# A nanobody against a clostridial SocA family protein

The binder, a 126-residue nanobody, covered two adjoining surfaces of a SocA family protein from Clostridia: a loop rich in aromatic and basic side chains, and a pair of helices with the turn between them.

Target sequence, possibly a single domain: MSVTMNRLLALVYVVTRGQEKMGAVGHTLVQKLFYLLQAGKKVPLGYKFRLYHYGPYCHELWGDLNVLEEYGYLSIKTKSNGFGYEITATDTGRAAVEENRDVEADLQDQVQELLELLGGEPVRKLEALATTHYVCNDWGEKGVNASKEQVIASVLNLKPHLHRSEVEVALTTLEEKGLNR

Starting nanobody: DVQLVESGGGLVQAGGSLRLSCAASGFTVSTSWLYWGRQAPGKGREWVSGIIGNGGITAYASSVKGRFTISRDNAKNTLYLQMNNLKPEDTALYYCVKQIIYEEPTDDDDDDDYYWGQGTQVTVSS

Predicted complex (target, then binder):
């Protein structure tokens, strides 16, 4: 199976399951979930995430969402305030998920596991998890050992609106769920 | 435009010391994520040390920890690497590096995550 086929189906699956669990799916949620799927769960999706002030982001993922809309699997609408997007699965998209319910069962389990980590503030929790993971992974890839305090301070430098306790919980969650390498 | 100009390299005997400087322009050193990297002859680039954000959070590769110290002078907009107890294995072209942190998504296919300087040569003789 090609990497492109796997990640397109994964996008429709995440939008479908996210709608069922949380009622609404925005672009930020999709970006951070896929970051954790790829970098944390080691799912080989082929995306390149870069560091933005609002955390890791992949432009190619946005492109894939638009391709899926063009072919009728997803609908992407600007929110009424003009900022951000609401992403929904069409009937065609939901049918594709159902027809492929036995395909990529490991991916579906991994998506479900990540969705279960989210509570009443899924975007805020995802920001904390994804940014903390990125900082840990970035230091590790450079072969430079950073202490937990250095990781926390780096995350708060990028995300000054988070509380220290939220970053501490994110770091513990990454360790306990085996998302941190 | 971002510019990073390294200086302070040279020839030194093993056990000696050097201080590298990086004059920065086009951005503020005190709030940036900055690094020193190096490339030994015939080898790939490797990271040496980093200094991050306004709090000055530092980290080091294990091969240089305890011997090298990264620092900056915000008034001069300059990054430094103090290298003590130099070893022949430290012989390399040393680069000043700035992390790119994007404000807005772009349509460009650009893969650049870092600005790299031109480098300054450090040669450690035995």

Residues are numbered sequentially along each chain, without an antibody scheme. The binder's CDR3 ran along the target loop from Arg50 to His53, while CDR1 and CDR2 faced the helical surface around target Trp139, Lys142, Gln150 and Asn157. All structures and shifts in binding came from computer modelling, and none was measured. Each mutant was made from, and compared with, the parent, meaning the best design at that point.

## Ile100Pro/Glu103Gln

This CDR3 mutant had lower predicted affinity than the parent. Gln103 still rested against target His53 but lacked the glutamate's hydrogen bond. Position 100 only grazed target Leu51 as either residue, although proline may have strained the loop. The cost could not be assigned to either change.

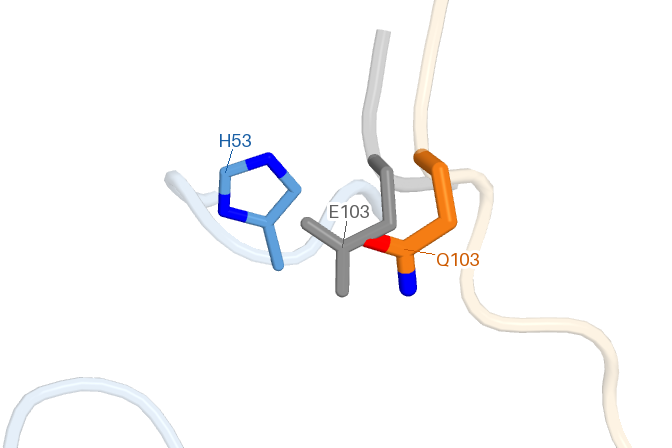
Glu103Gln beside target His53, with the old side chain gray, the new one orange and target residues blue. These views use one predicted model apiece and draw its polar contacts as dashes; the text counts only contacts that most of the models share.

## Ile101Phe/Tyr114Lys

The calculation strongly disfavored this pair, and no reliable binding arrangement emerged. Ile101 had nestled against target Leu51, Tyr52 and His53, while Tyr114 had lain against target Lys142 and hydrogen-bonded to it. A ring might have crowded the first site, and lysine might have been repelled at the second.

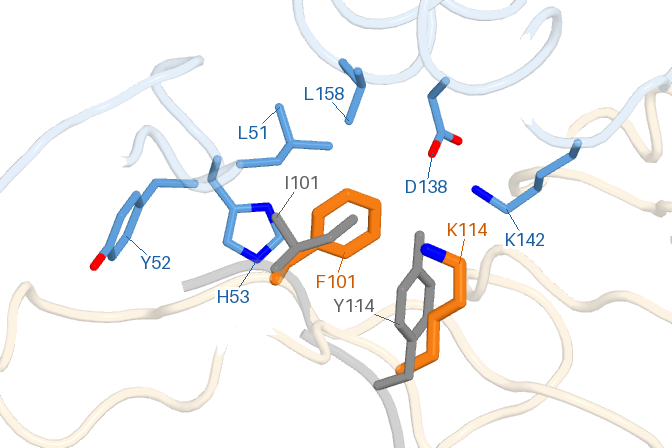
Ile101Phe/Tyr114Lys with target Leu51, Tyr52, His53 and Lys142.

## Glu103Tyr

Predicted affinity was essentially unchanged, and the parent was kept. Tyrosine preserved the contact with target His53 without the hydrogen bond, suggesting that this bond was dispensable or that the ring made up for it.

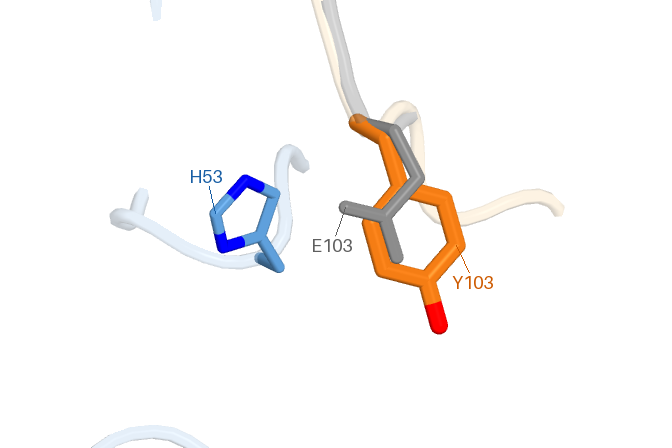
Glu103Tyr next to target His53.

## Asp107Gly

The calculation had no clear preference between this mutant and the parent. Glycine gave up the aspartate's hydrogen bond to target His59, while binder Pro105 gained contact with target Tyr52. The lost bond seemed to contribute little overall.

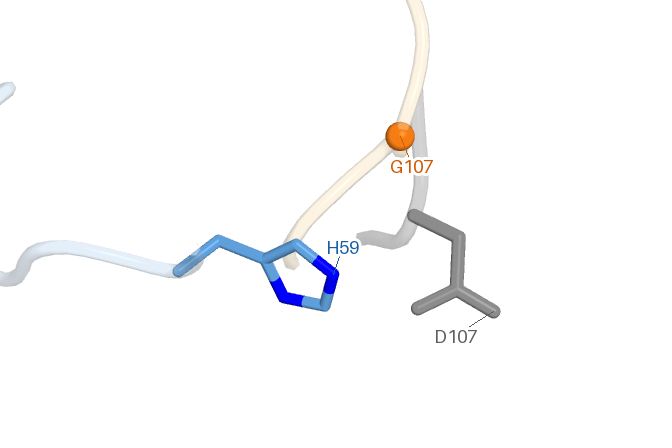
Asp107Gly near target His59.

## Ile101Leu

Leucine lowered predicted affinity. It retained the contacts with target Leu51, Tyr52 and His53 and even reached target Leu158, so the contacts did not explain the loss. Isoleucine branches closer to the backbone, which may have suited this stretch of CDR3 better.

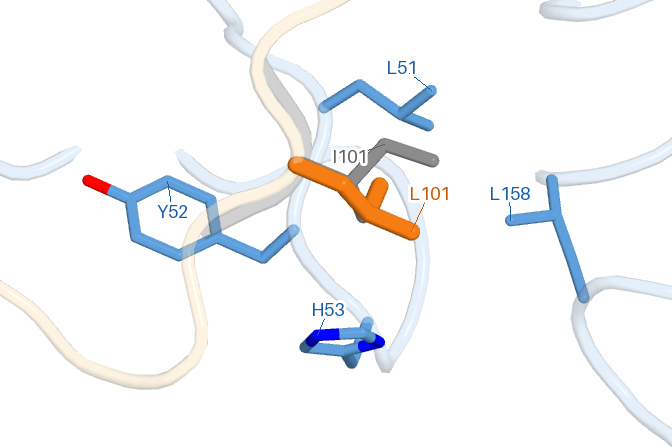
Ile101Leu among target Leu51, Tyr52, His53 and Leu158.

## Ala59Leu

This CDR2 change was favored by the calculation, and the mutant became the parent. Alanine had touched only target Trp139, whereas leucine also reached target Val144, Ala146 and Gln150, apparently filling a largely nonpolar space. Binder Tyr35 gained a hydrogen bond to Trp139. Binder Trp33 and Ile57 met target Ser154, and Trp33 left target Leu51.

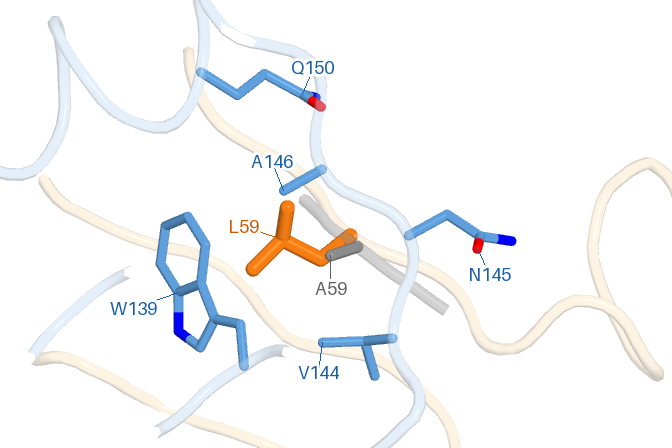
Ala59Leu with target Trp139, Val144, Ala146 and Gln150.

## Ile57Val/Glu103Thr

Predicted affinity rose, and both changes were carried forward. The shorter Val57 kept target Gln150 but lost Ala153 and Ser154, and Thr103 only brushed target Tyr52, His53 and Tyr54. Binder Leu59 also lost Gln150.

New polar contacts formed elsewhere: binder Asn54 hydrogen-bonded to target Asn157, and target Arg50 gained a hydrogen bond from binder Tyr102 and a salt bridge from binder Asp113. Smaller side chains may have let the nanobody settle differently, but neither change was tested alone.

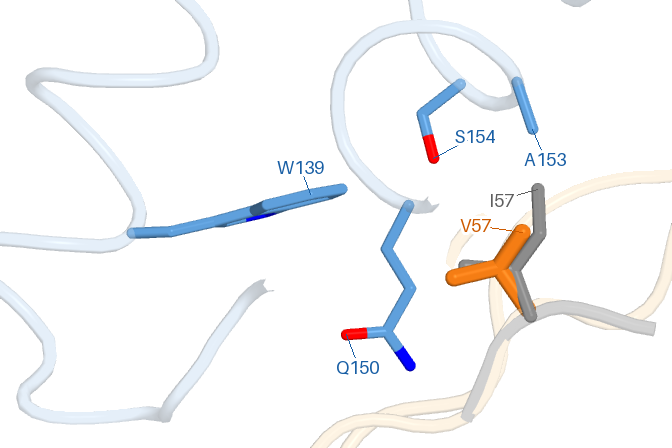
Ile57Val near target Gln150, Ala153 and Ser154.

## Tyr102Ala

Alanine was disfavored by the calculation. The main-chain hydrogen bonds to target Leu51 and His53 survived, as did contact with target Tyr52, but the tyrosine's packing and hydrogen bond with target Arg50 were gone. A new backbone hydrogen bond between binder Asp112 and Arg50 evidently did not compensate.

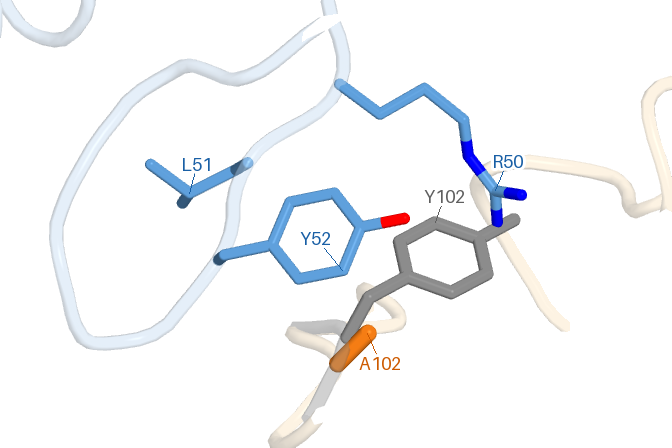
Tyr102Ala beside target Arg50, Leu51 and Tyr52.

## Tyr102Phe

Phenylalanine gave higher predicted affinity and joined the parent. It lost the hydrogen bond to target Arg50 but still lay against Arg50 and Tyr52, with the main-chain pairing intact. Binder Gln99 also regained contact with target Leu51. Together with the alanine mutant, this suggested that the ring mattered, while the hydroxyl may not have repaid the cost of shedding water.

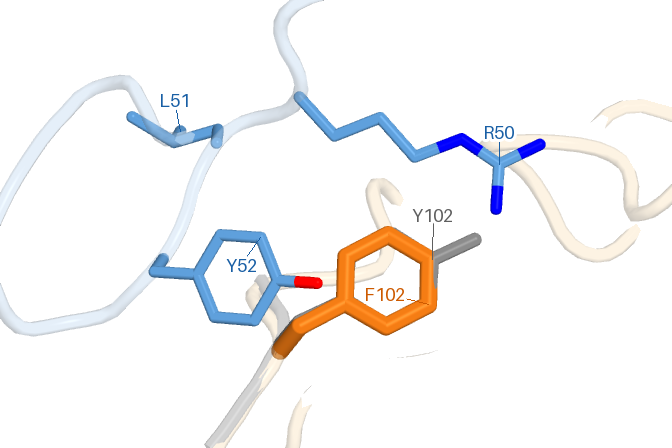
Tyr102Phe with target Arg50, Leu51 and Tyr52.

## Tyr35Lys/Asp109Thr

Predicted affinity fell sharply. Lys35 formed a salt bridge with target Asp138 and touched target Trp139, but lacked the tyrosine's hydrogen bond to Trp139 and its contact with target Lys142. Thr109 lost a backbone hydrogen bond with target Arg50.

The disruption spread: binder Trp33 left Trp139, and hydrogen bonds from binder Asn54 and Tyr60 to target Asn157 and Asn145, respectively, disappeared. Placing a positive charge near Lys142 was a plausible, though unisolated, cause.

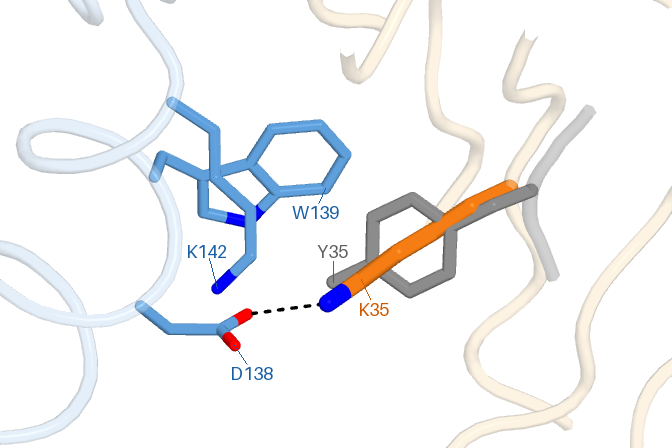
Tyr35Lys among target Asp138, Trp139 and Lys142.

## Leu59Tyr

The calculation disfavored tyrosine by a wide margin. The ring touched target Trp139 and Val144 but not Ala146. Binder Trp33 and Tyr35 lost their interactions with Trp139, and binder Tyr60 lost its main-chain hydrogen bond to target Asn145. A space that suited leucine seemed too tight for a rigid ring, which may have pried the neighbors away.

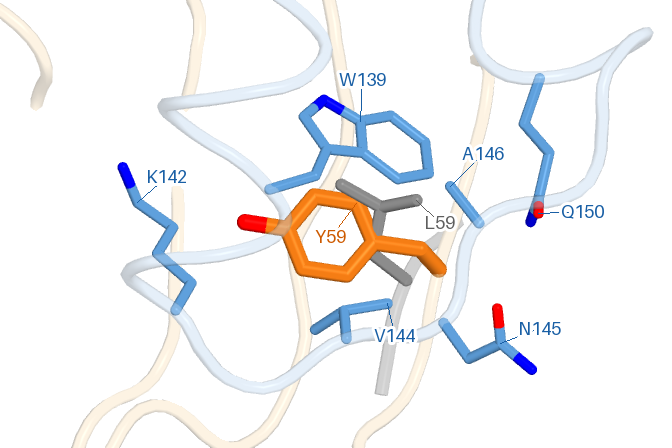
Leu59Tyr with target Trp139, Val144, Asn145 and Ala146.

## Gln99Glu

This mutant came out with lower predicted affinity. Glutamine had rested against target Leu51, whereas the similarly sized glutamate put a negative charge close to target Asp138. Repulsion probably outweighed a new salt bridge between binder Asp113 and target Lys48.

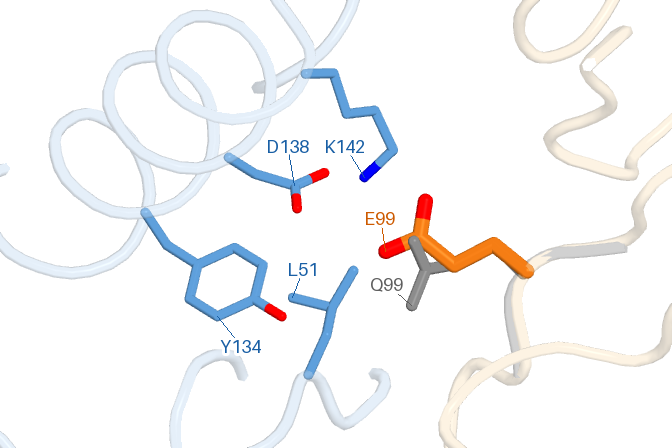
Gln99Glu near target Leu51 and Asp138.

## Tyr35Phe/Leu59Phe

A large drop in predicted affinity followed. Phe35 stayed against target Lys142 but had no hydroxyl to bond with target Trp139, and Phe59 missed target Ala146. Binder Trp33 again left Trp139, and the hydrogen bonds of binder Asn54 and Tyr60 were lost. The resemblance to Leu59Tyr pointed toward crowding at position 59, leaving the value of the Tyr35 hydroxyl unresolved.

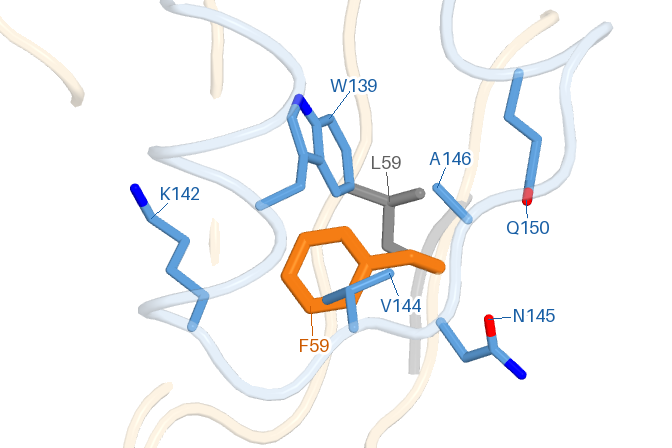
Leu59Phe with target Trp139, Val144, Asn145 and Ala146.

## Asp109Tyr

Predicted affinity stayed about level, so the parent was retained. Tyrosine made no lasting target contact, and the backbone hydrogen bond with target Arg50 was lost. This tolerance suggested that Tyr35Lys had been the costlier half of Tyr35Lys/Asp109Thr.

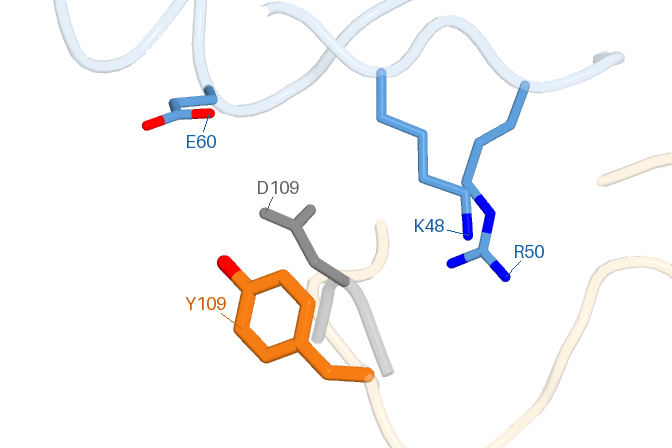
Asp109Tyr near target Lys48, Arg50 and Glu60.

## Asp107Glu/Asp109Glu

Lengthening both acids was neither favored nor disfavored by the calculation. Glu107 only skimmed target His59, where aspartate had hydrogen-bonded, and Glu109 kept the backbone bond with target Arg50. Binder Trp33 lost contact with target Trp139, so that loss was not always costly. The parent kept its aspartates.

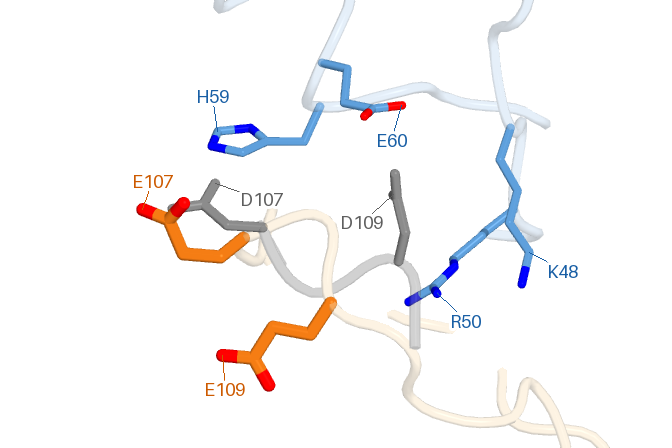
Asp107Glu/Asp109Glu with target Arg50 and His59.

## Ile101Leu in the Phe102 parent

Leucine was again disfavored by the calculation. Here isoleucine reached target Leu158 and leucine did not, and binder Asn54 lost its hydrogen bond to target Asn157. Since leucine had fared worse both with and without the Leu158 contact, side-chain shape seemed the likelier explanation.

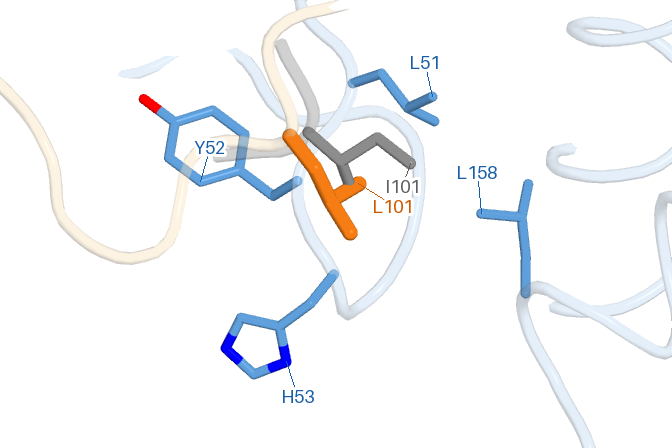
Ile101Leu with target Leu51, Tyr52, His53 and Leu158.

## Ile101Asn/Phe102Ile

Predicted affinity was far lower for this mutant. The polar Asn101 made only glancing contact with target Leu51, Tyr52 and His53. Ile102 lost both the ring's contact with target Arg50 and the main-chain bonds to Leu51 and His53. Together, the changes appeared to loosen CDR3 from the target loop.

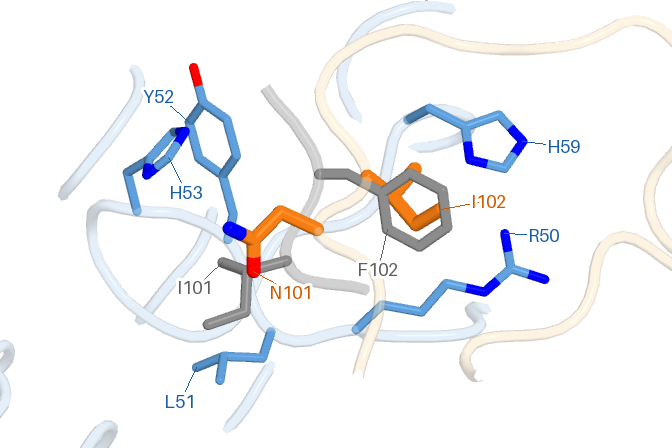
Ile101Asn/Phe102Ile near target Arg50 through His53, with the old binder overlaid on the new pose.

## Tyr114Trp

Tryptophan was heavily disfavored by the calculation. It scarcely reached target Lys142, losing the tyrosine's close packing and hydrogen bond, and binder Trp33 slipped off target Trp139. The larger ring probably could not reproduce tyrosine's fit along the lysine.

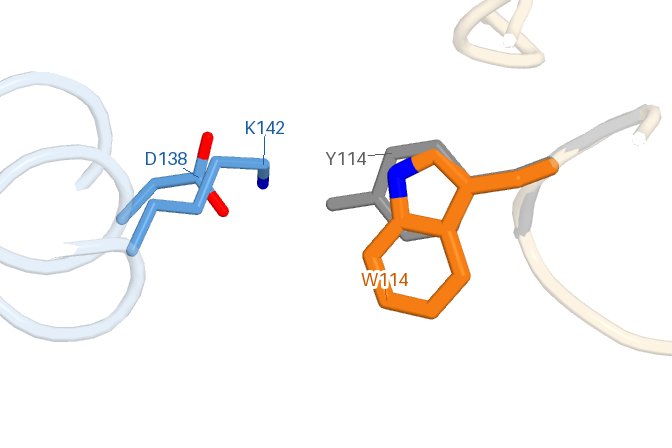
Tyr114Trp beside target Asp138 and Lys142.

## The resulting design

The best design carried Ile57Val/Ala59Leu/Tyr102Phe/Glu103Thr. Its predicted affinity was much higher than that of the starting nanobody, and its interface was modelled with confidence.

Final nanobody: DVQLVESGGGLVQAGGSLRLSCAASGFTVSTSWLYWGRQAPGKGREWVSGIIGNGGVTLYASSVKGRFTISRDNAKNTLYLQMNNLKPEDTALYYCVKQIIFTEPTDDDDDDDYYWGQGTQVTVSS

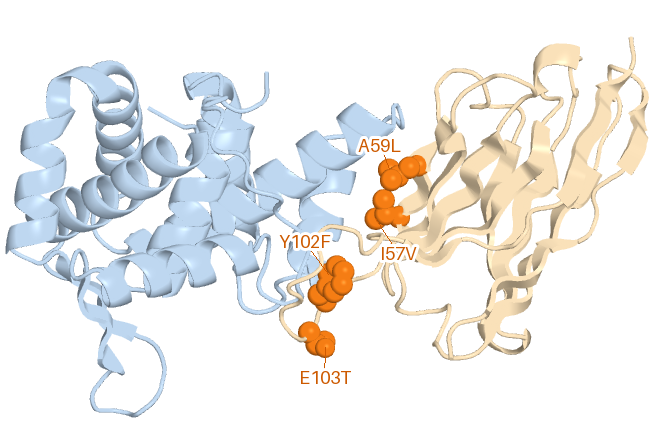
The final complex, with the target pale blue, the binder pale orange and side chains that differ from the start as orange spheres.

## What the predictions favored at this site

Along the target loop, the predictions favored isoleucine at binder position 101, against target Leu51 through His53, and phenylalanine at 102, against target Arg50 and Tyr52, with its main chain paired to the loop. Neutral glutamine was preferred at 99, near target Asp138. Binder positions 103, 107 and 109 were tolerant, and the smaller Val57 and Thr103 were favored as a pair.

On the helical surface, the predictions favored a medium-sized aliphatic side chain at binder position 59, with leucine reaching target Trp139, Val144 and Ala146. Binder tyrosines 35 and 114 both lay against target Lys142 and were best retained, although position 35 was changed only in pairs. Binder Trp33 also spanned this surface but was never varied.

The changes to avoid, by these calculations, were an aromatic ring at 59, a negative charge at 99, leucine at 101, loss of the ring at 102, tryptophan at 114 and probably lysine near target Lys142. Close fit of nonpolar and aromatic side chains generally appeared to matter more than an added hydrogen bond or salt bridge.